Scientist: The target is mitochondrial inner membrane protease subunit 2 from Rhabditida: MLRFAVRLTSGICVAVTAFDMIGHPAVVTGASMTPTLEGSDARWWHRDMVWLTPRRSRLPNVGDIITFVSPREPEKIHIKRVKALEGDIVKPRHRDELMLVPKGCCWMESDNPENAYDSNVYGPVSIGLMKSRATHIIWPPSRWKHL

The starting nanobody, numbered sequentially, is: QVQLQESGGGLVQAGGSLRLSCAASGSIFSFILMGWYRQAPGKEREFVAGISIDGGADYADSVKGRFTISRDNAKNTVYLQMNSLKPEDTAVYYCAVNNNEIVPPPPWGEENFNYWGQGTQVTVSS

In silico complex, binder last:
Amino acid sequence: MLRFAVRLTSGICVAVTAFDMIGHPAVVTGASMTPTLEGSDARWWHRDMVWLTPRRSRLPNVGDIITFVSPREPEKIHIKRVKALEGDIVKPRHRDELMLVPKGCCWMESDNPENAYDSNVYGPVSIGLMKSRATHIIWPPSRWKHL
Amino acid sequence: QVQLQESGGGLVQAGGSLRLSCAASGSIFSFILMGWYRQAPGKEREFVAGISIDGGADYADSVKGRFTISRDNAKNTVYLQMNSLKPEDTAVYYCAVNNNEIVPPPPWGEENFNYWGQGTQVTVSS
Repeated sequence: MLRFAVRLTSGICVAVTAFDMIGHPAVVTGASMTPTLEGSDARWWHRDMVWLTPRRSRLPNVGDIITFVSPREPEKIHIKRVKALEGDIVKPRHRDELMLVPKGCCWMESDNPENAYDSNVYGPVSIGLMKSRATHIIWPPSRWKHL
Repeated sequence: QVQLQESGGGLVQAGGSLRLSCAASGSIFSFILMGWYRQAPGKEREFVAGISIDGGADYADSVKGRFTISRDNAKNTVYLQMNSLKPEDTAVYYCAVNNNEIVPPPPWGEENFNYWGQGTQVTVSS
């Protein structure tokens, strides 16, 4: 009795922990990452679905696609590509001045030049605002892809 | 702060028409999705119609052919033209908008929308 209860409880805890570490699906909405991610259709099942994994065990790398809380609007979640890391020099599109990416921050950009509300508008993004990394397009099947 | 202002509700006889409007303000970001939900007394809130920034629209089966959703992107305003109204259409109608770029997978659900209006009453009499 006690041995079965302990084993069952342990199995549940391991399963919950593994799921939290593995990730979850999410639907792309909007066009900021077009053509990499397609999210404009009103019907959610026609938009790209990505697999999001927690970022907490790994520092961001250039090229990673990351979800983060907007620095400008706390109810809003962005998905953007890491273009530069702390210590890198960037040239913002709207400025003639070079900028150093501060410690603890990344420079985030949209893949779609026609929808570029990104670090060129709101500056470097603190790693503390970052939530997940997109690893794959998992739906629709015709667009399945490692990101 | 993002604010939604609904208007155009009221009392109408069965077979009549109303046009709802909802103006969104307070965001520097485009609203990718705009839509309408409704809640009748004693019922759960249900999807009525939604429209994407590119004009693609979707409707609940119960309103197809009678309701038309449209939007004015320059004014951040979404409209619902409701024709051939029935007493079953009586409800509080809520405007909802989304500017999140990533959302959980719903059936088709309220979680696609991060900002909601206060609601406007539509009453259809026999």

Colleague: All structures and binding outcomes here are computed, not measured.

Scientist: What's the effect of G56S, N99Y and P107G on binding?

Colleague: Positive, by prediction. In CDR2, S56 gains a hydrogen bond to the target's A42 backbone. In CDR3, Y99 stays against the target's K76 but loses the asparagine's hydrogen bonds in this model, while G107 remains peripheral. The serine may help, though no mutation is isolated. All three enter the running best.

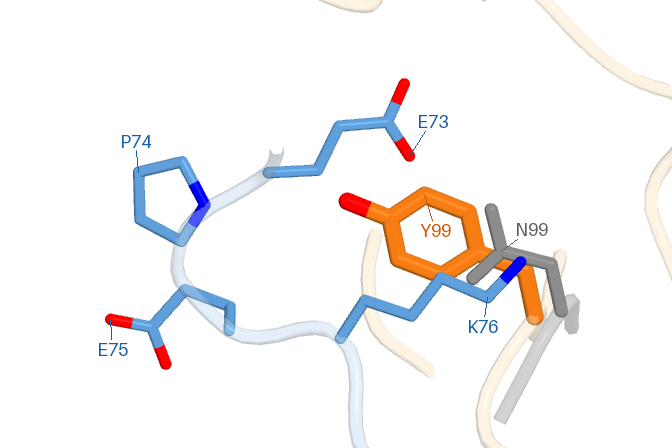
N99Y beside the target's E73, P74, E75 and K76, with the old side chain gray, the new one orange and target residues blue. These views use one predicted model apiece and draw its polar contacts as dashes; the text follows the consensus of the predictions, so the two can differ.

Scientist: Does S30P push affinity up or down?

Colleague: Up, in the model. The CDR1 serine has no steady partner, whereas proline rests against the target's Y117. The binder's S27 and I28 also gain hydrogen bonds to the target's E73, so proline's rigid ring may hold the loop in a useful shape. S30P is carried forward.

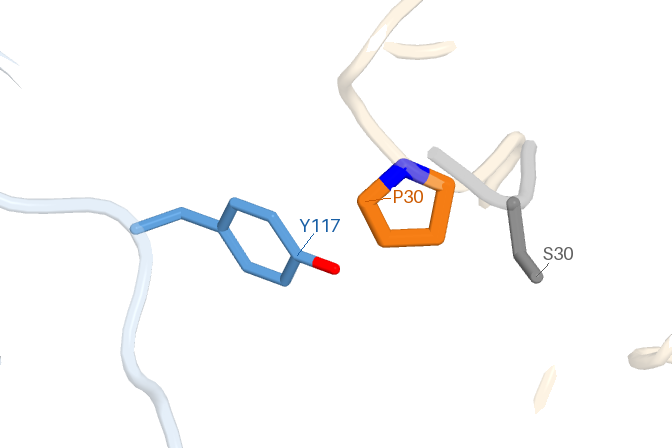
S30P beside the target's Y117.

Scientist: What would you expect from F29L, D54T, Y99T and Y115N?

Colleague: Expect much weaker binding. The binder's F29 nestles among the target's R72, E73, K76, H78, Y117 and Y122, and leucine reaches only K76, H78 and Y117. Both tyrosine replacements lose the target's E75, and T99 loses its predecessor's bonds to E73 and K76, present in the running best. Shedding aromatic surface probably outweighs T54's new hydrogen bond to the target's S40 backbone. We keep the running best.

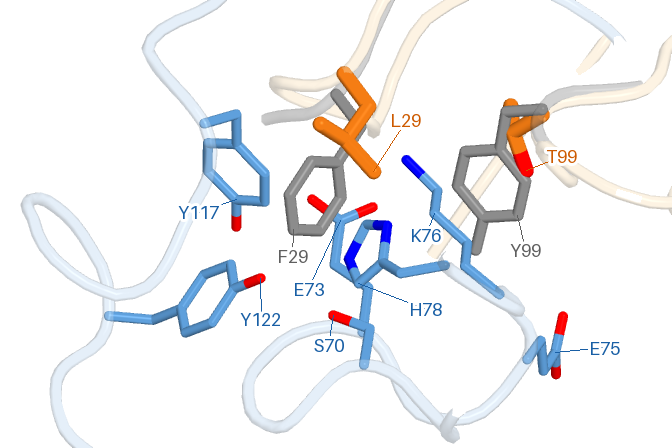
F29L and Y99T among target residues including E73, E75, K76, H78 and Y117.

Scientist: Would I28V, F29L and L33Q disrupt binding?

Colleague: Yes, predicted binding is badly disrupted. The binder's V28 loses isoleucine's contact with the target's R72 and its backbone bond to E73. Leucine at 29 retains only the target's Y117, while Q33 still meets the target's T29. Smaller side chains seem to loosen CDR1, though the blame can't be divided. None is kept.

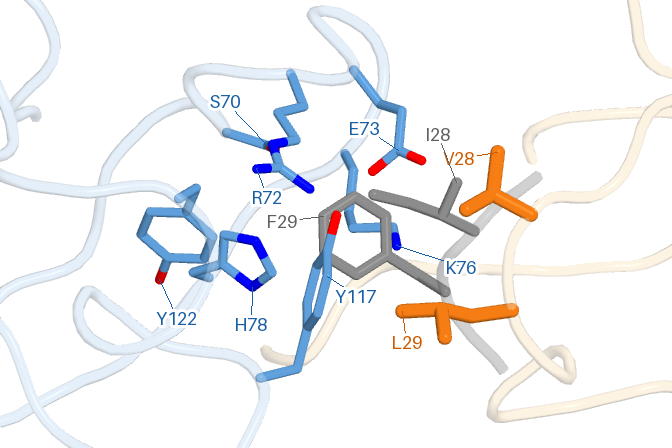
F29L and I28V near target residues including R72, E73, H78 and Y117.

Scientist: What's the effect of L33Y, S52F and S56I?

Colleague: Strongly negative, as modelled. Y33 leaves the target's T29 for A42. The binder's serines hydrogen-bond to the target backbone at S40 and A42, which phenylalanine and isoleucine side chains cannot do. F52 lies against the target's G30, S40 and D41 instead, and CDR1 contacts slip, suggesting that the bulk displaces the binder. The variant is dropped.

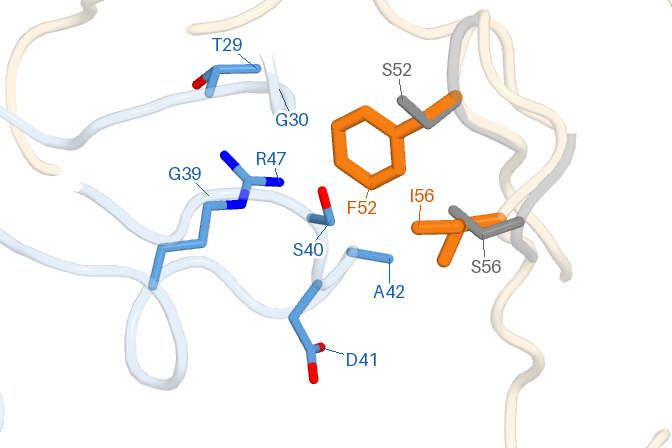
S52F and S56I near the target's G30, S40, D41 and A42, with the old binder laid onto the new pose.

Scientist: Which way do S27R, S52Y and Y115K move affinity?

Colleague: Far down, the prediction says. R27 trades serine's hydrogen bond to the target's E73 for a likely repulsion from K76. Y52 gives up the target's S40 and A42 and only grazes W44. K115 forms a salt bridge with the target's E75, apparently too little compensation. The running best stands.

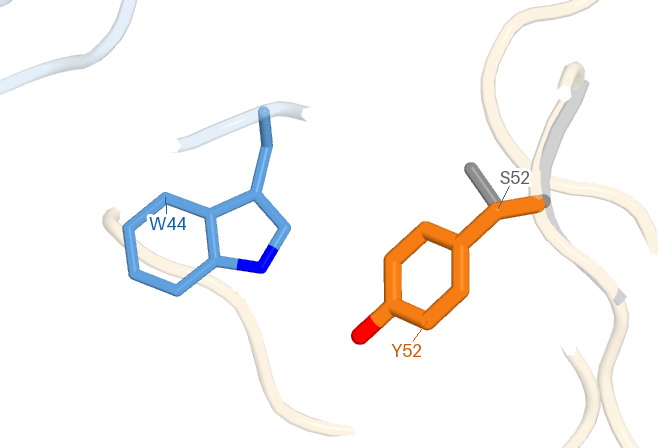
S52Y near the target's W44, with the old binder laid onto the new pose.

Scientist: What would you expect with V103I, G107L, N114P and Y115F?

Colleague: Expect roughly unchanged binding. I103 preserves backbone pairing with the target's V27 and adds side-chain contact. F115 still leans on the target's E75, so the hydroxyl seems dispensable. P114 loses a hydrogen bond to that residue's backbone, and L107 finds no steady partner. Small gains and losses may cancel, and nothing is adopted.

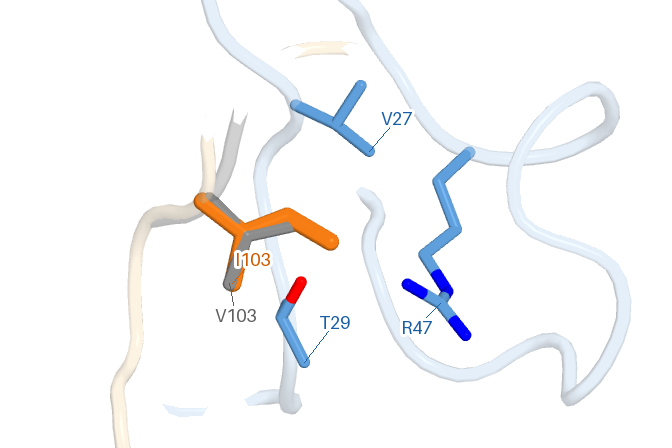
V103I beside the target's V27, T29 and R47.

Scientist: Would F29E, L33Q, S56R and E101L disrupt binding?

Colleague: Yes, severely: the model can't place the binder with confidence, so new contacts are unknown. In the running best, E101 forms salt bridges with the target's K76 and K80, and hydrogen bonds with its S32 and I79 backbone. Leucine's side chain can do neither. F29E also swaps a well-surrounded ring for a charge. Either could be costly, and all four are discarded.

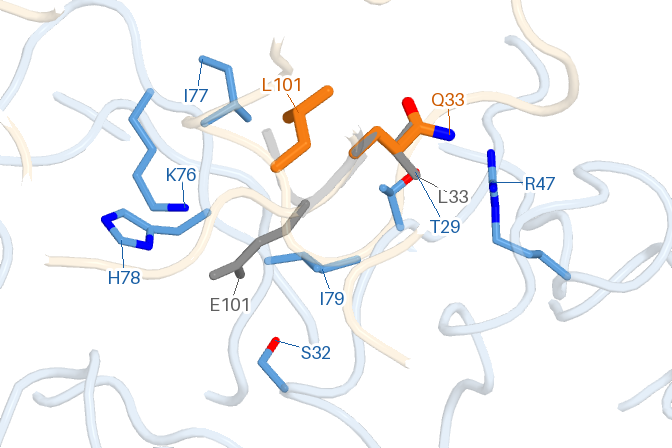
E101L and L33Q near the target's T29, S32, K76 and H78, with the variant laid onto the earlier design's pose.

Scientist: And the effect of I28P, S56H and P105T?

Colleague: Predicted to be very negative. P28 lacks a backbone amide hydrogen, and the bond to the target's E73 disappears. H56 touches the target's A42 without serine's hydrogen bond. P105 covers the target's hydrophobic P25, V27 and M49, whereas threonine only skims V27. With all three loops affected, the cause is unresolved. We stay with the running best.

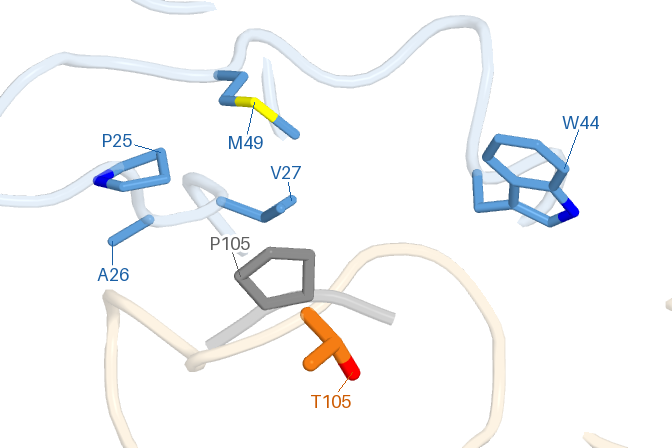
P105T beside the target's P25, A26, V27, W44 and M49.

Scientist: What's your opinion on F29D, N100R and E101M: up or down?

Colleague: Sharply down in the prediction, with no reliable bound arrangement. The mutations remove the CDR1 aromatic ring, the asparagine that bonds to the target's I77 backbone, and the carboxylate facing its lysines. Losing these anchors together plausibly explains it. None is carried forward.

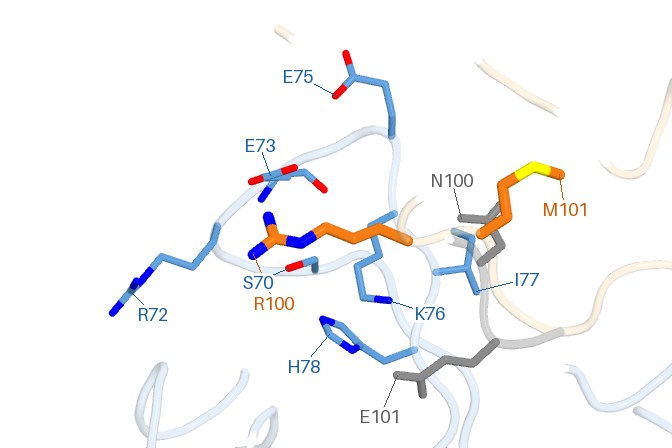
E101M and N100R near the target's K76, I77 and H78, with the variant laid onto the earlier design's pose.

Scientist: What would you expect from A57T alone?

Colleague: Expect about the same binding. Alanine brushes the target's A42, and threonine brushes A42 and R43. This CDR2 position seems too peripheral to matter much, and the running best is unchanged.

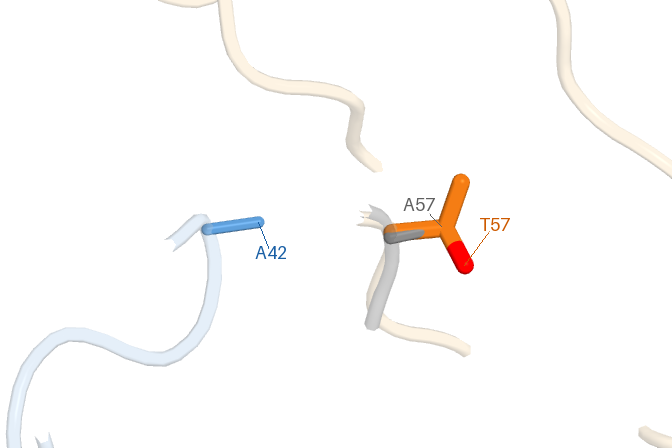
A57T beside the target's A42.

Scientist: Would I32L disrupt binding?

Colleague: No, modelled binding looks undisturbed. Both isomers sit against the target's T29 and G30, so either shape seems to fit, although the binder's I102 loses some contact. Isoleucine stays.

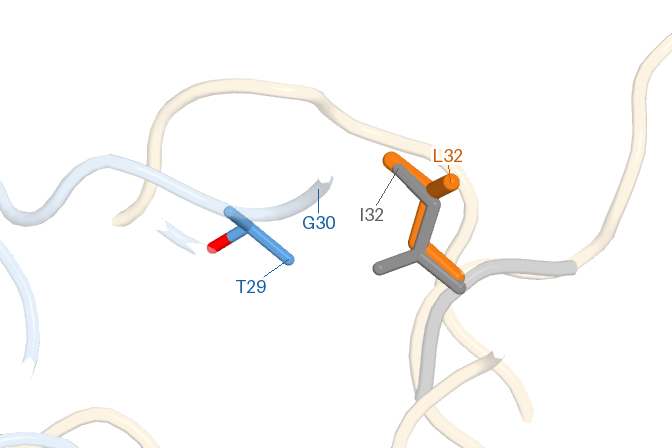
I32L beside the target's T29 and G30.

Scientist: What's the effect of A57T, V103L, P106G and E111G together?

Colleague: Positive, computationally. L103 keeps the backbone pairing with the target's V27 and now reaches its T29. G106 gives up most of proline's contact with the target's W44, and position 111 has no steady partner either way. Since A57T is neutral alone, the gain probably comes from CDR3, through leucine's reach or the glycines' flexibility, but the contacts don't settle it. All four join the running best.

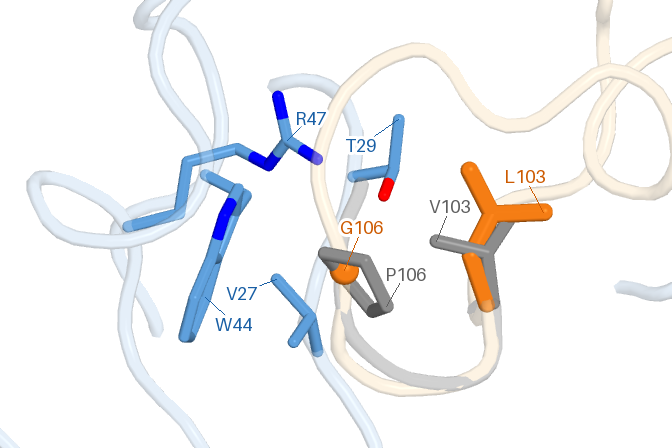
V103L and P106G near the target's V27, T29, W44 and R47.

Scientist: Does P105L send affinity up or down?

Colleague: Neither direction, the model suggests. Leucine keeps the target's M49 but loses P25 and V27. The contacts don't explain why that costs nothing evident. Proline is retained.

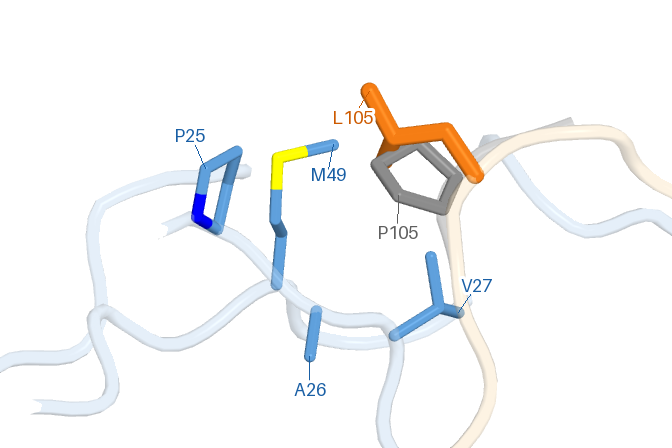
P105L beside the target's P25, A26, V27 and M49.

Scientist: What would you expect from S56V?

Colleague: Expect weaker binding. Valine touches the target's A42 but has no hydroxyl to bond with its backbone, and a new hydrogen bond from the binder's D54 to the target's S40 apparently doesn't compensate. This lone mutation supports a role for serine's polar tip, so S56 stays.

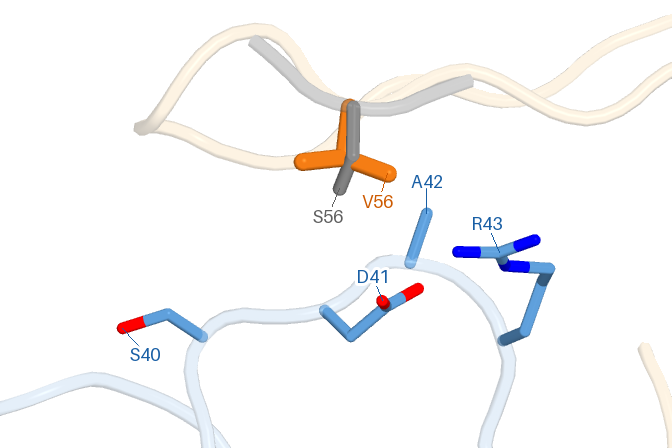
S56V beside the target's S40, D41, A42 and R43.

Scientist: Which design comes out best overall?

Colleague: The one carrying S30P, G56S, A57T, N99Y, V103L, P106G, P107G and E111G. It has a confidently modelled interface and is predicted to bind far better than the start: QVQLQESGGGLVQAGGSLRLSCAASGSIFPFILMGWYRQAPGKEREFVAGISIDGSTDYADSVKGRFTISRDNAKNTVYLQMNSLKPEDTAVYYCAVNYNEILPPGGWGEGNFNYWGQGTQVTVSS

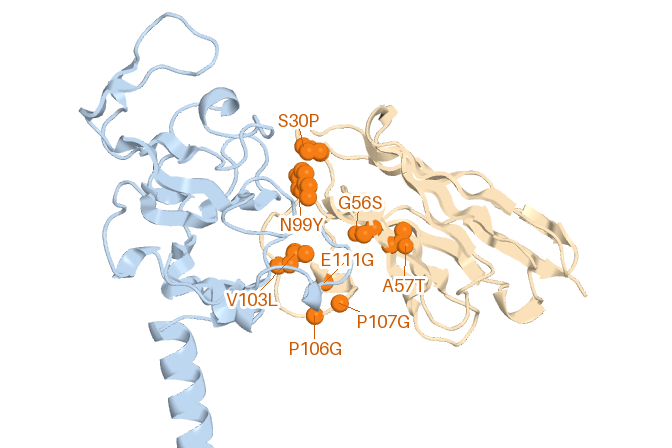
The final complex, with the target pale blue, the binder pale orange and side chains that differ from the start as orange spheres.

Scientist: So what does this target want from a binder?

Colleague: The predictions favor a CDR3 that pairs its backbone with the target's V27, T29 and I77, with acidic E101 facing the target's lysines and hydrophobic residues at 102 and 103. In CDR1, they favor aromatic F29 flanked by I28 and P30. In CDR2, they favor small hydrogen-bond donors at 52 and 56, facing the target's S40 and A42 backbone. Aromatics at 99 and 115 appear to suit the target's E75 region, while binder positions 32, 57 and 105 tolerate the swaps tried.

They argue against shrinking or charging F29, removing E101's charge, and putting bulk at 52 or a hydrophobic side chain at 56. Only the last is tested in isolation, so the others remain inferences from combined mutations.